The starting design was a nanobody modelled against a glutaredoxin from Bacillaceae, with all three CDR loops and part of its framework lying across helices and loops of the target.

Target sequence: MKEVVLYSRPGCKLCEEVKQLIELFDAHVLEVNIEDNPDLLEKYILEIPVVDISGETLDYRSIDYFQLEKRLQ

Starting nanobody: QVQLVESGGGLVQAGGSLRLSCAASGFTFGTDIMAWFRRAPGKEREFVAAIDFLFGYTFYTDSVKGRFTISRDHAKNTVSLQMNSLRPEDTAVYYCATRHYDERRTYWGQGTRVTVSA

Here is the predicted structure of the unmutated complex.
């Protein structure tokens, strides 16, 4: 079972959609609320959802089912 | 296509105030956040403030907290940045940015210059 770090915040519709996509795979989602850390907020406020899978990051521009499938199956 | 136009910049003495506005044309349903960034001469663009369109939550970088207020005008479909107690280090070009989650895009304005003299 792979772990996926999901950088997100409350009210991010794309972040919720990405979480649901990840849950289609045998993977565990570790959500990180960027609002809890000023450095994460500055870095990611326009980039979320951002996923980290084994040290590789994808952001909202590139995340889709096929990119997740490549990394989680 | 979305276009963002910032306005309200100018020259002001330290301690003064300015109000920036960001007007959007071509905006459709789907904007989830609007933000202000700034770029000082010789520096990288840095985050200033943001407002969430769904819940209205606001976020500020530490250096502007208590001095700047971001707000949304629902009637005009604009976002403003009220900047009080301005300091010379606030001198920068200020950019408005928006996200459209349906298009998976961030849009940026061309910027408005703010100069704060000592």

Every structure and binding outcome described here was computed rather than measured. Residues are numbered sequentially along each chain, not by an antibody scheme.

Nanobody residues I33, F37, F47 and W108 covered the hydrophobic pair I45 and L46 on a target helix. In CDR2, D52 formed a salt bridge with target R9, while CDR3 gathered around target Y60. Each nanobody mutant was made from and compared with the reference, the best design so far.

The first mutant combined D52E, F55E and R99M. D52 had paired with target R9, F55 had touched target G11, and R99 had contacted target L46, Y60 and the I48 backbone. Predicted binding was about the same, so the reference stood. E52 kept the salt bridge, E55 made no steady contact and M99 retained only target Y60, while framework F37 gained target I45.

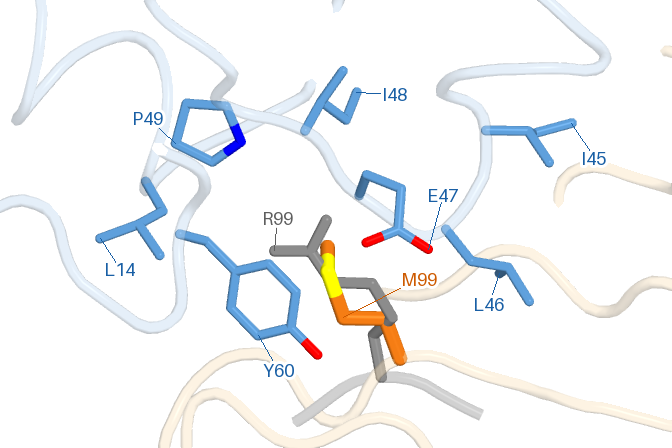
R99M near target L46, I48 and Y60, with the old side chain gray, the new one orange and target residues blue. Throughout, dashed lines are the polar contacts of just the one model drawn; some don't hold up in repeat predictions, and the text doesn't count them.

D52S, L54F and F59M altered CDR2, where D52 paired with target R9, L54 grazed target G11, and F59 lay against target E35 and L41. This mutant was a poorer predicted binder and could not be placed reliably. Losing the salt bridge or the ring at position 59 may have been responsible.

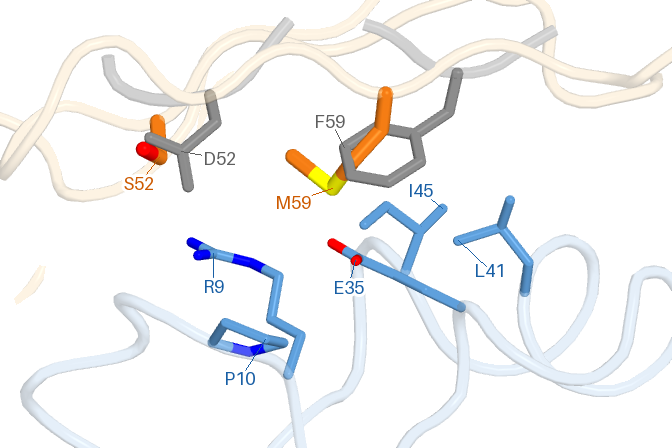
F59M and D52S beside target R9, E35 and L41.

R99A shortened the CDR3 arginine that lay against target L46 and Y60 and hydrogen-bonded to the target I48 backbone. The result was a better predicted binder, which became the reference. A99 still touched both side chains, and nanobody Y101 took over the hydrogen bond and settled against target Y60, where nanobody R104 stopped packing. The small residue probably made room for Y101.

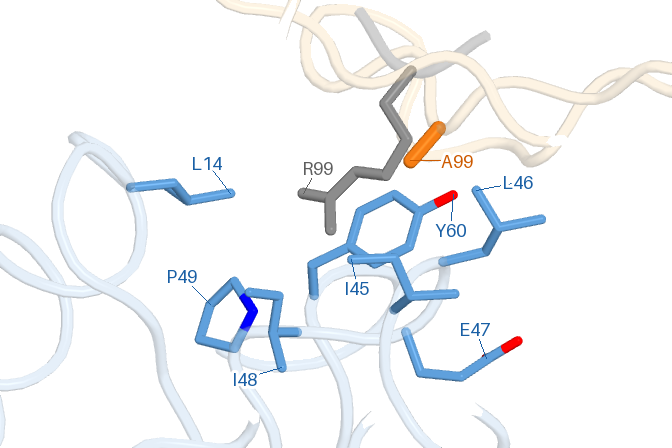
R99A among target L46, I48 and Y60.

F55Q replaced the CDR2 ring resting on target G11 with an amide. Predicted binding changed little, and the substitution was not kept. Glutamine only brushed the glycine, suggesting that this contact contributed little.

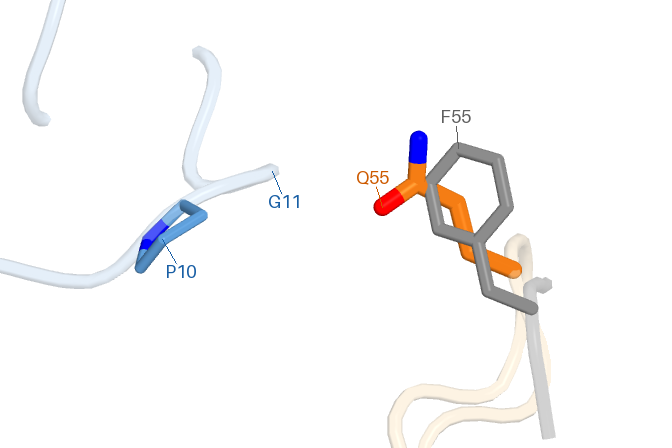
F55Q next to target P10 and G11.

I33L and T106D came together. In CDR1, I33 had touched target I45, while T106 in CDR3 had hydrogen-bonded to target Y60 and R61. The pair made a far better predicted binder and was carried forward. L33 reached target R9 as well as I45. D106 kept the backbone bond to target Y60 and formed a salt bridge with target R61, despite the like charge of target E47 nearby. Nanobody A50 gained target I45 and nanobody Y57 gained target P10 and G11, although Y101 lost its hydrogen bond. Either the charge pair or the wider packing could explain the improvement.

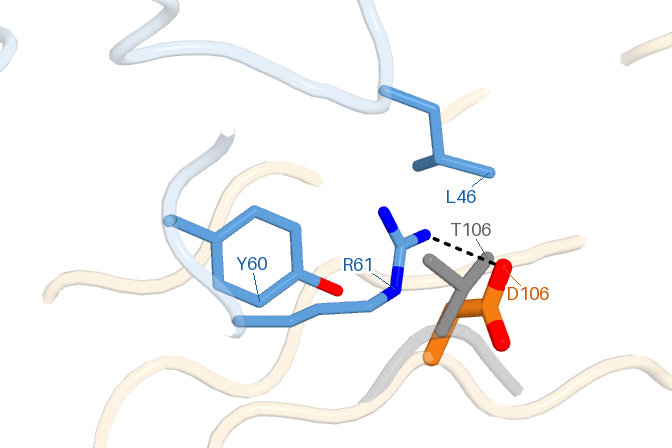
T106D with target L46, Y60 and R61.

A50Q, Y57M and F59E changed three CDR2 residues. A50 had touched target I45, Y57 had covered target P10 and G11, and F59 had spanned target R9, P10, E35, L41 and I45. A far poorer predicted binder resulted, with no dependable placement. Polar groups probably suited this largely hydrophobic surface badly, though no single substitution could be blamed.

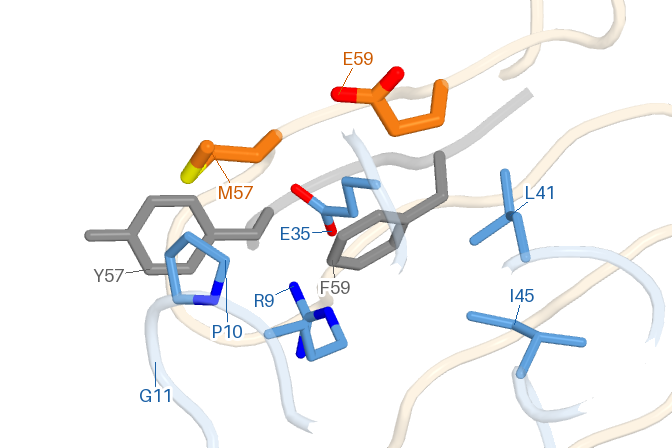
F59E and Y57M near target P10, G11, E35 and L41.

Y57S removed the ring lying over target P10 and G11. The mutant was a poorer predicted binder. Serine made no steady contact, and nanobody L33, F47 and A50 lost contacts with target R9, E42 and I45, respectively. Aromatic rings pack well on proline and glycine, and this one apparently steadied its neighbours too.

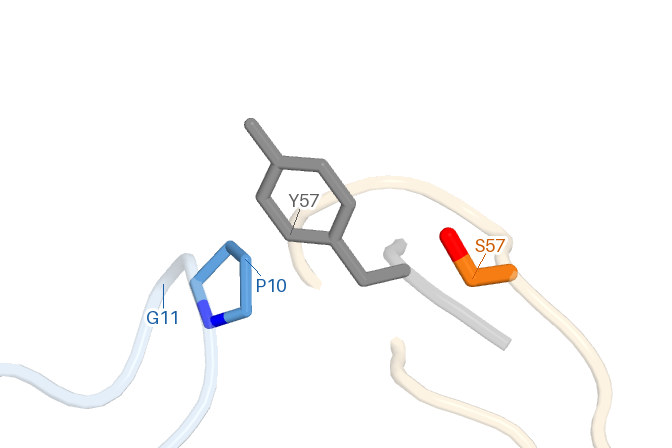
Y57S beside target P10 and G11.

Y57T replaced the same ring and was joined by R104I, in place of a CDR3 arginine that touched target R61 and bonded to the backbone of target Y60 and I63. Together they gave a far poorer predicted binder. No reliable arrangement emerged, plausibly because two separate parts of the interface were weakened at once.

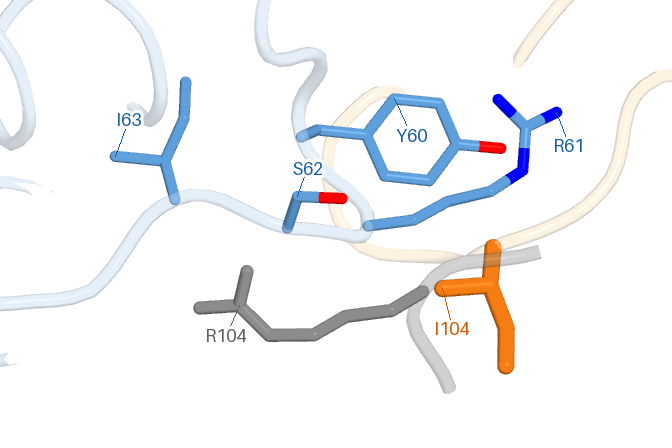
R104I near target Y60, R61 and I63.

R105K exchanged one positive residue for another at a CDR3 position whose backbone bonded to target Y60. This was a far poorer predicted binder. The bond survived, but nanobody F47 lost its backbone bond to target E42, and A50 and F59 both came off target I45. The local contacts did not explain these distant losses.

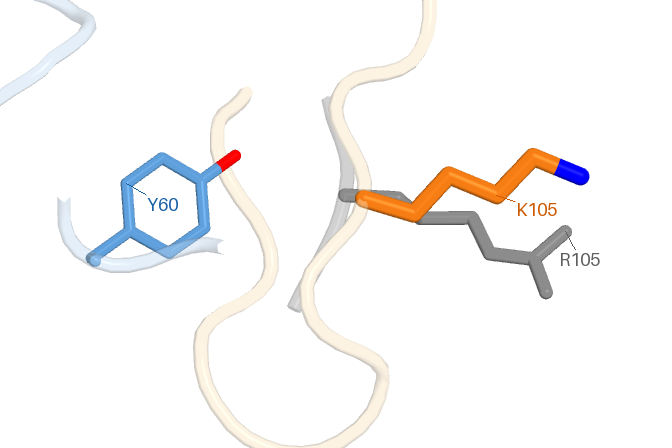
R105K next to target Y60.

D102L replaced a CDR3 aspartate that had no steady contact with the target. The mutant was a comparable predicted binder, and the reference stayed. Leucine found no partner either, consistent with a position outside the interface.

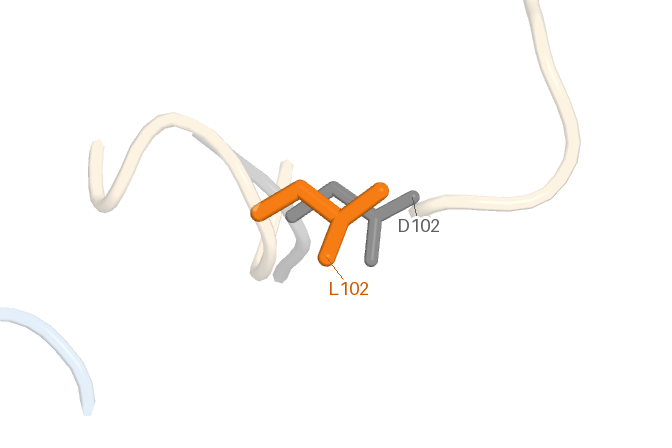
D102L, with no target residue close enough to be drawn.

D106V removed the carboxylate paired with target R61, at a position whose backbone bonded to target Y60. Valine made the nanobody a far poorer predicted binder, and its placement became uncertain. The salt bridge was probably worth much more than any relief from repulsion by target E47.

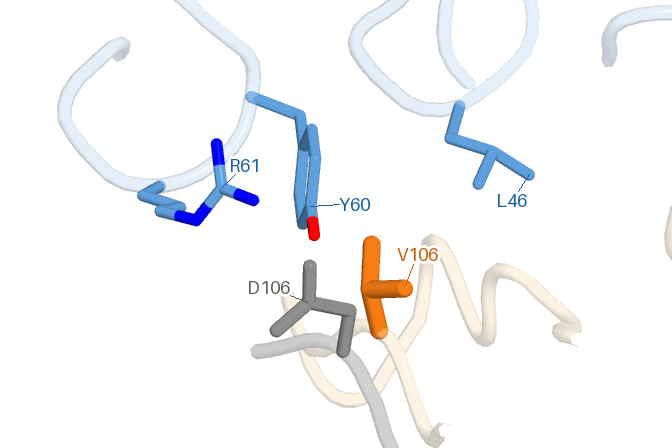
D106V with target L46, Y60 and R61.

L54D was then combined with D102L and R105K. L54 had only grazed target K13, D102 had no steady partner, and the R105 backbone had bonded to target Y60. Predicted binding was about level with the reference, which was retained. D54 formed a salt bridge with target K13, L102 remained free, and K105 kept the backbone bond. The new charge pair may have offset the cost of the lysine.

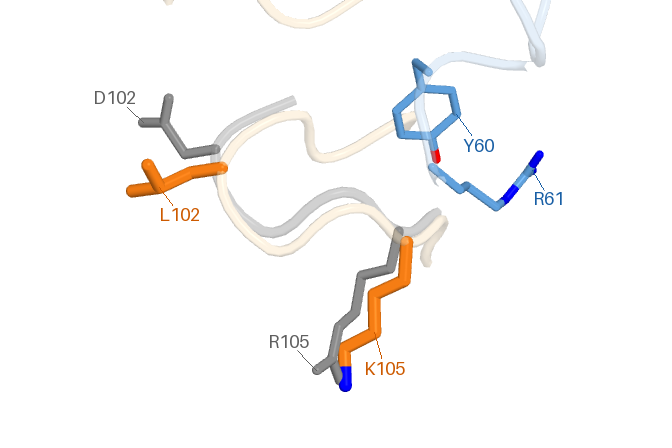
R105K and D102L, shown with target Y60 and R61.

Another mutant joined F53L to L54D and D102L. Of the old residues, only L54 had even a light contact, with target K13. This combination was a better predicted binder and became the reference. D54 again paired with target K13, and nanobody D32 gained a salt bridge with target R9, while neither new leucine made steady contact. The two charge pairs were the likely cause, although the substitutions were not fully separated.

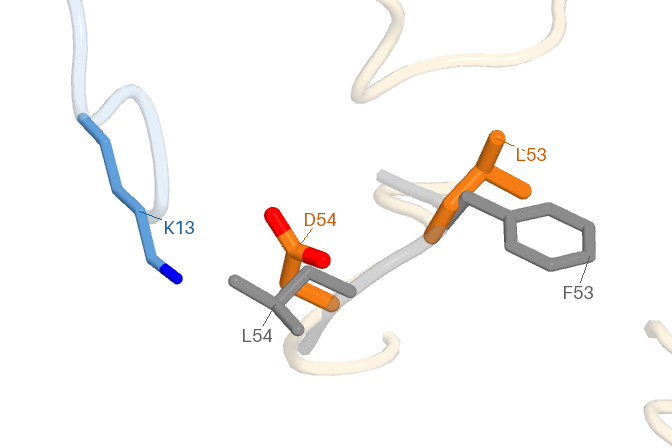
L54D and F53L, shown with target K13.

R104F put a ring in place of the arginine, which now lay against target R61 and hydrogen-bonded to its backbone. The outcome was a poorer predicted binder. Phenylalanine touched target Y60 and R61, but nanobody D106 lost its backbone bond to target Y60 and F59 came off target I45. Extra packing apparently could not replace the hydrogen bonding.

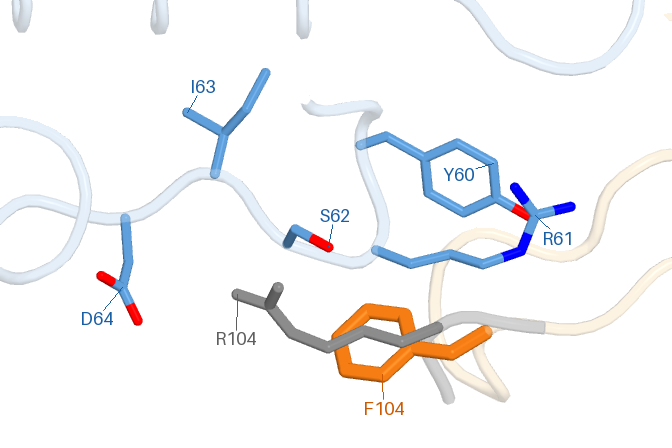
R104F along the target loop from Y60 to D64.

R104I, this time alone, replaced the same arginine on target R61. It too gave a poorer predicted binder. Isoleucine kept the packing, but the same two contacts were lost elsewhere, even as nanobody D62 reached target P38 and D106 made a different hydrogen bond to target Y60. Both results suggested a need for a side chain able to bond to the target backbone.

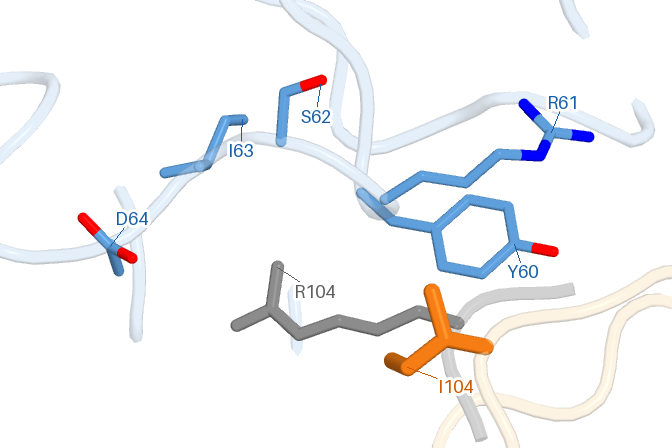
R104I along the target loop from Y60 to D64.

Y101D and R105Y changed CDR3 where Y101 lay against target L14 and Y60 and the R105 backbone bonded to target Y60. The double mutant was a far poorer predicted binder, without a trustworthy placement. A carboxylate probably fitted badly where the ring had been, but position 105 had also shown itself sensitive.

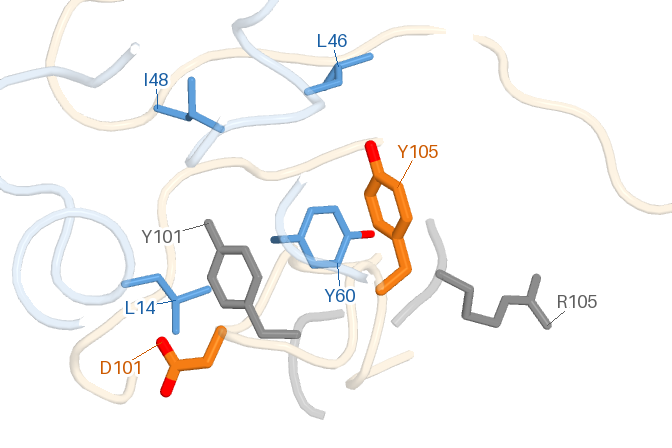
Y101D and R105Y near target L14, I48 and Y60.

L33M replaced the CDR1 leucine touching target R9 and I45. Methionine yielded a far poorer predicted binder. It touched only target I45, and nanobody F47, A50 and F55 lost contacts with target E42, I45 and K13, respectively. Since isoleucine had also missed target R9, the particular shape of leucine seemed to matter.

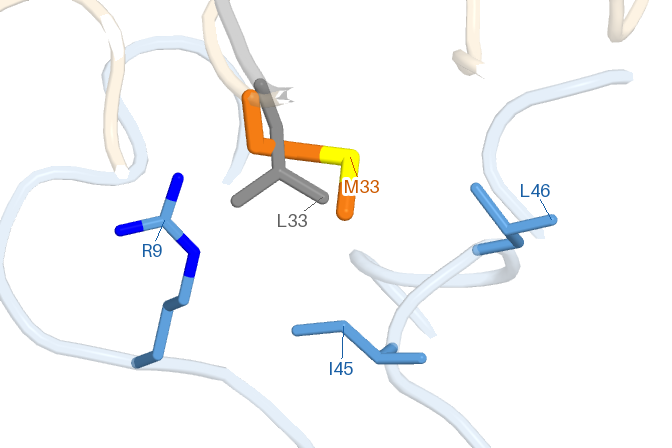
L33M beside target R9, I45 and L46.

The best design overall therefore carried I33L, F53L, L54D, R99A, D102L and T106D. It was a far better predicted binder than the start, with a confidently modelled interface.

Final nanobody: QVQLVESGGGLVQAGGSLRLSCAASGFTFGTDLMAWFRRAPGKEREFVAAIDLDFGYTFYTDSVKGRFTISRDHAKNTVSLQMNSLRPEDTAVYYCATAHYLERRDYWGQGTRVTVSA

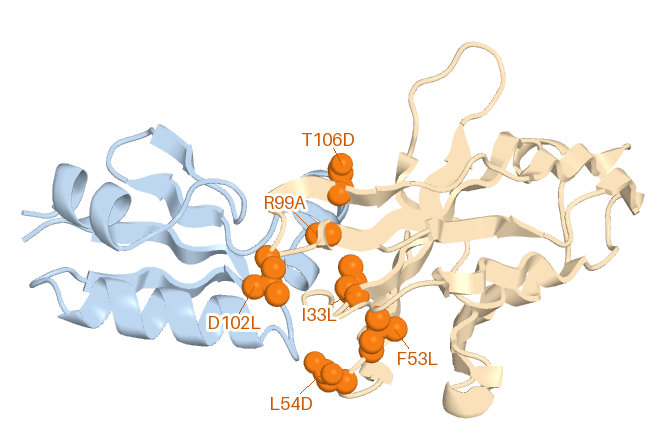
The final complex, with the target pale blue, the nanobody pale orange and side chains that differ from the start as orange spheres.

Against this target, the predictions favor a hydrophobic centre bordered by acidic residues. Nanobody F37, F47 and W108, together with leucine at 33, alanine at 50 and phenylalanine at 59, cover target I45 and L46. Tyrosine at 57 suits target P10 and G11, and a small residue at 99 appears to let Y101 rest against target L14 and Y60. Around this centre, aspartates meet the target's positive charges: nanobody D32 and D52 pair with target R9, D54 with target K13, and D106 with target R61. Arginine is favored at 104, where it bonds to the target backbone, and at 105, for reasons the contacts leave unclear. Positions 55 and 102 appear more tolerant. The changes to avoid, by the same predictions, are methionine at 33, loss of the ring at 57, hydrophobic replacements at 104 or 106, and probably polar substitutions within the hydrophobic centre.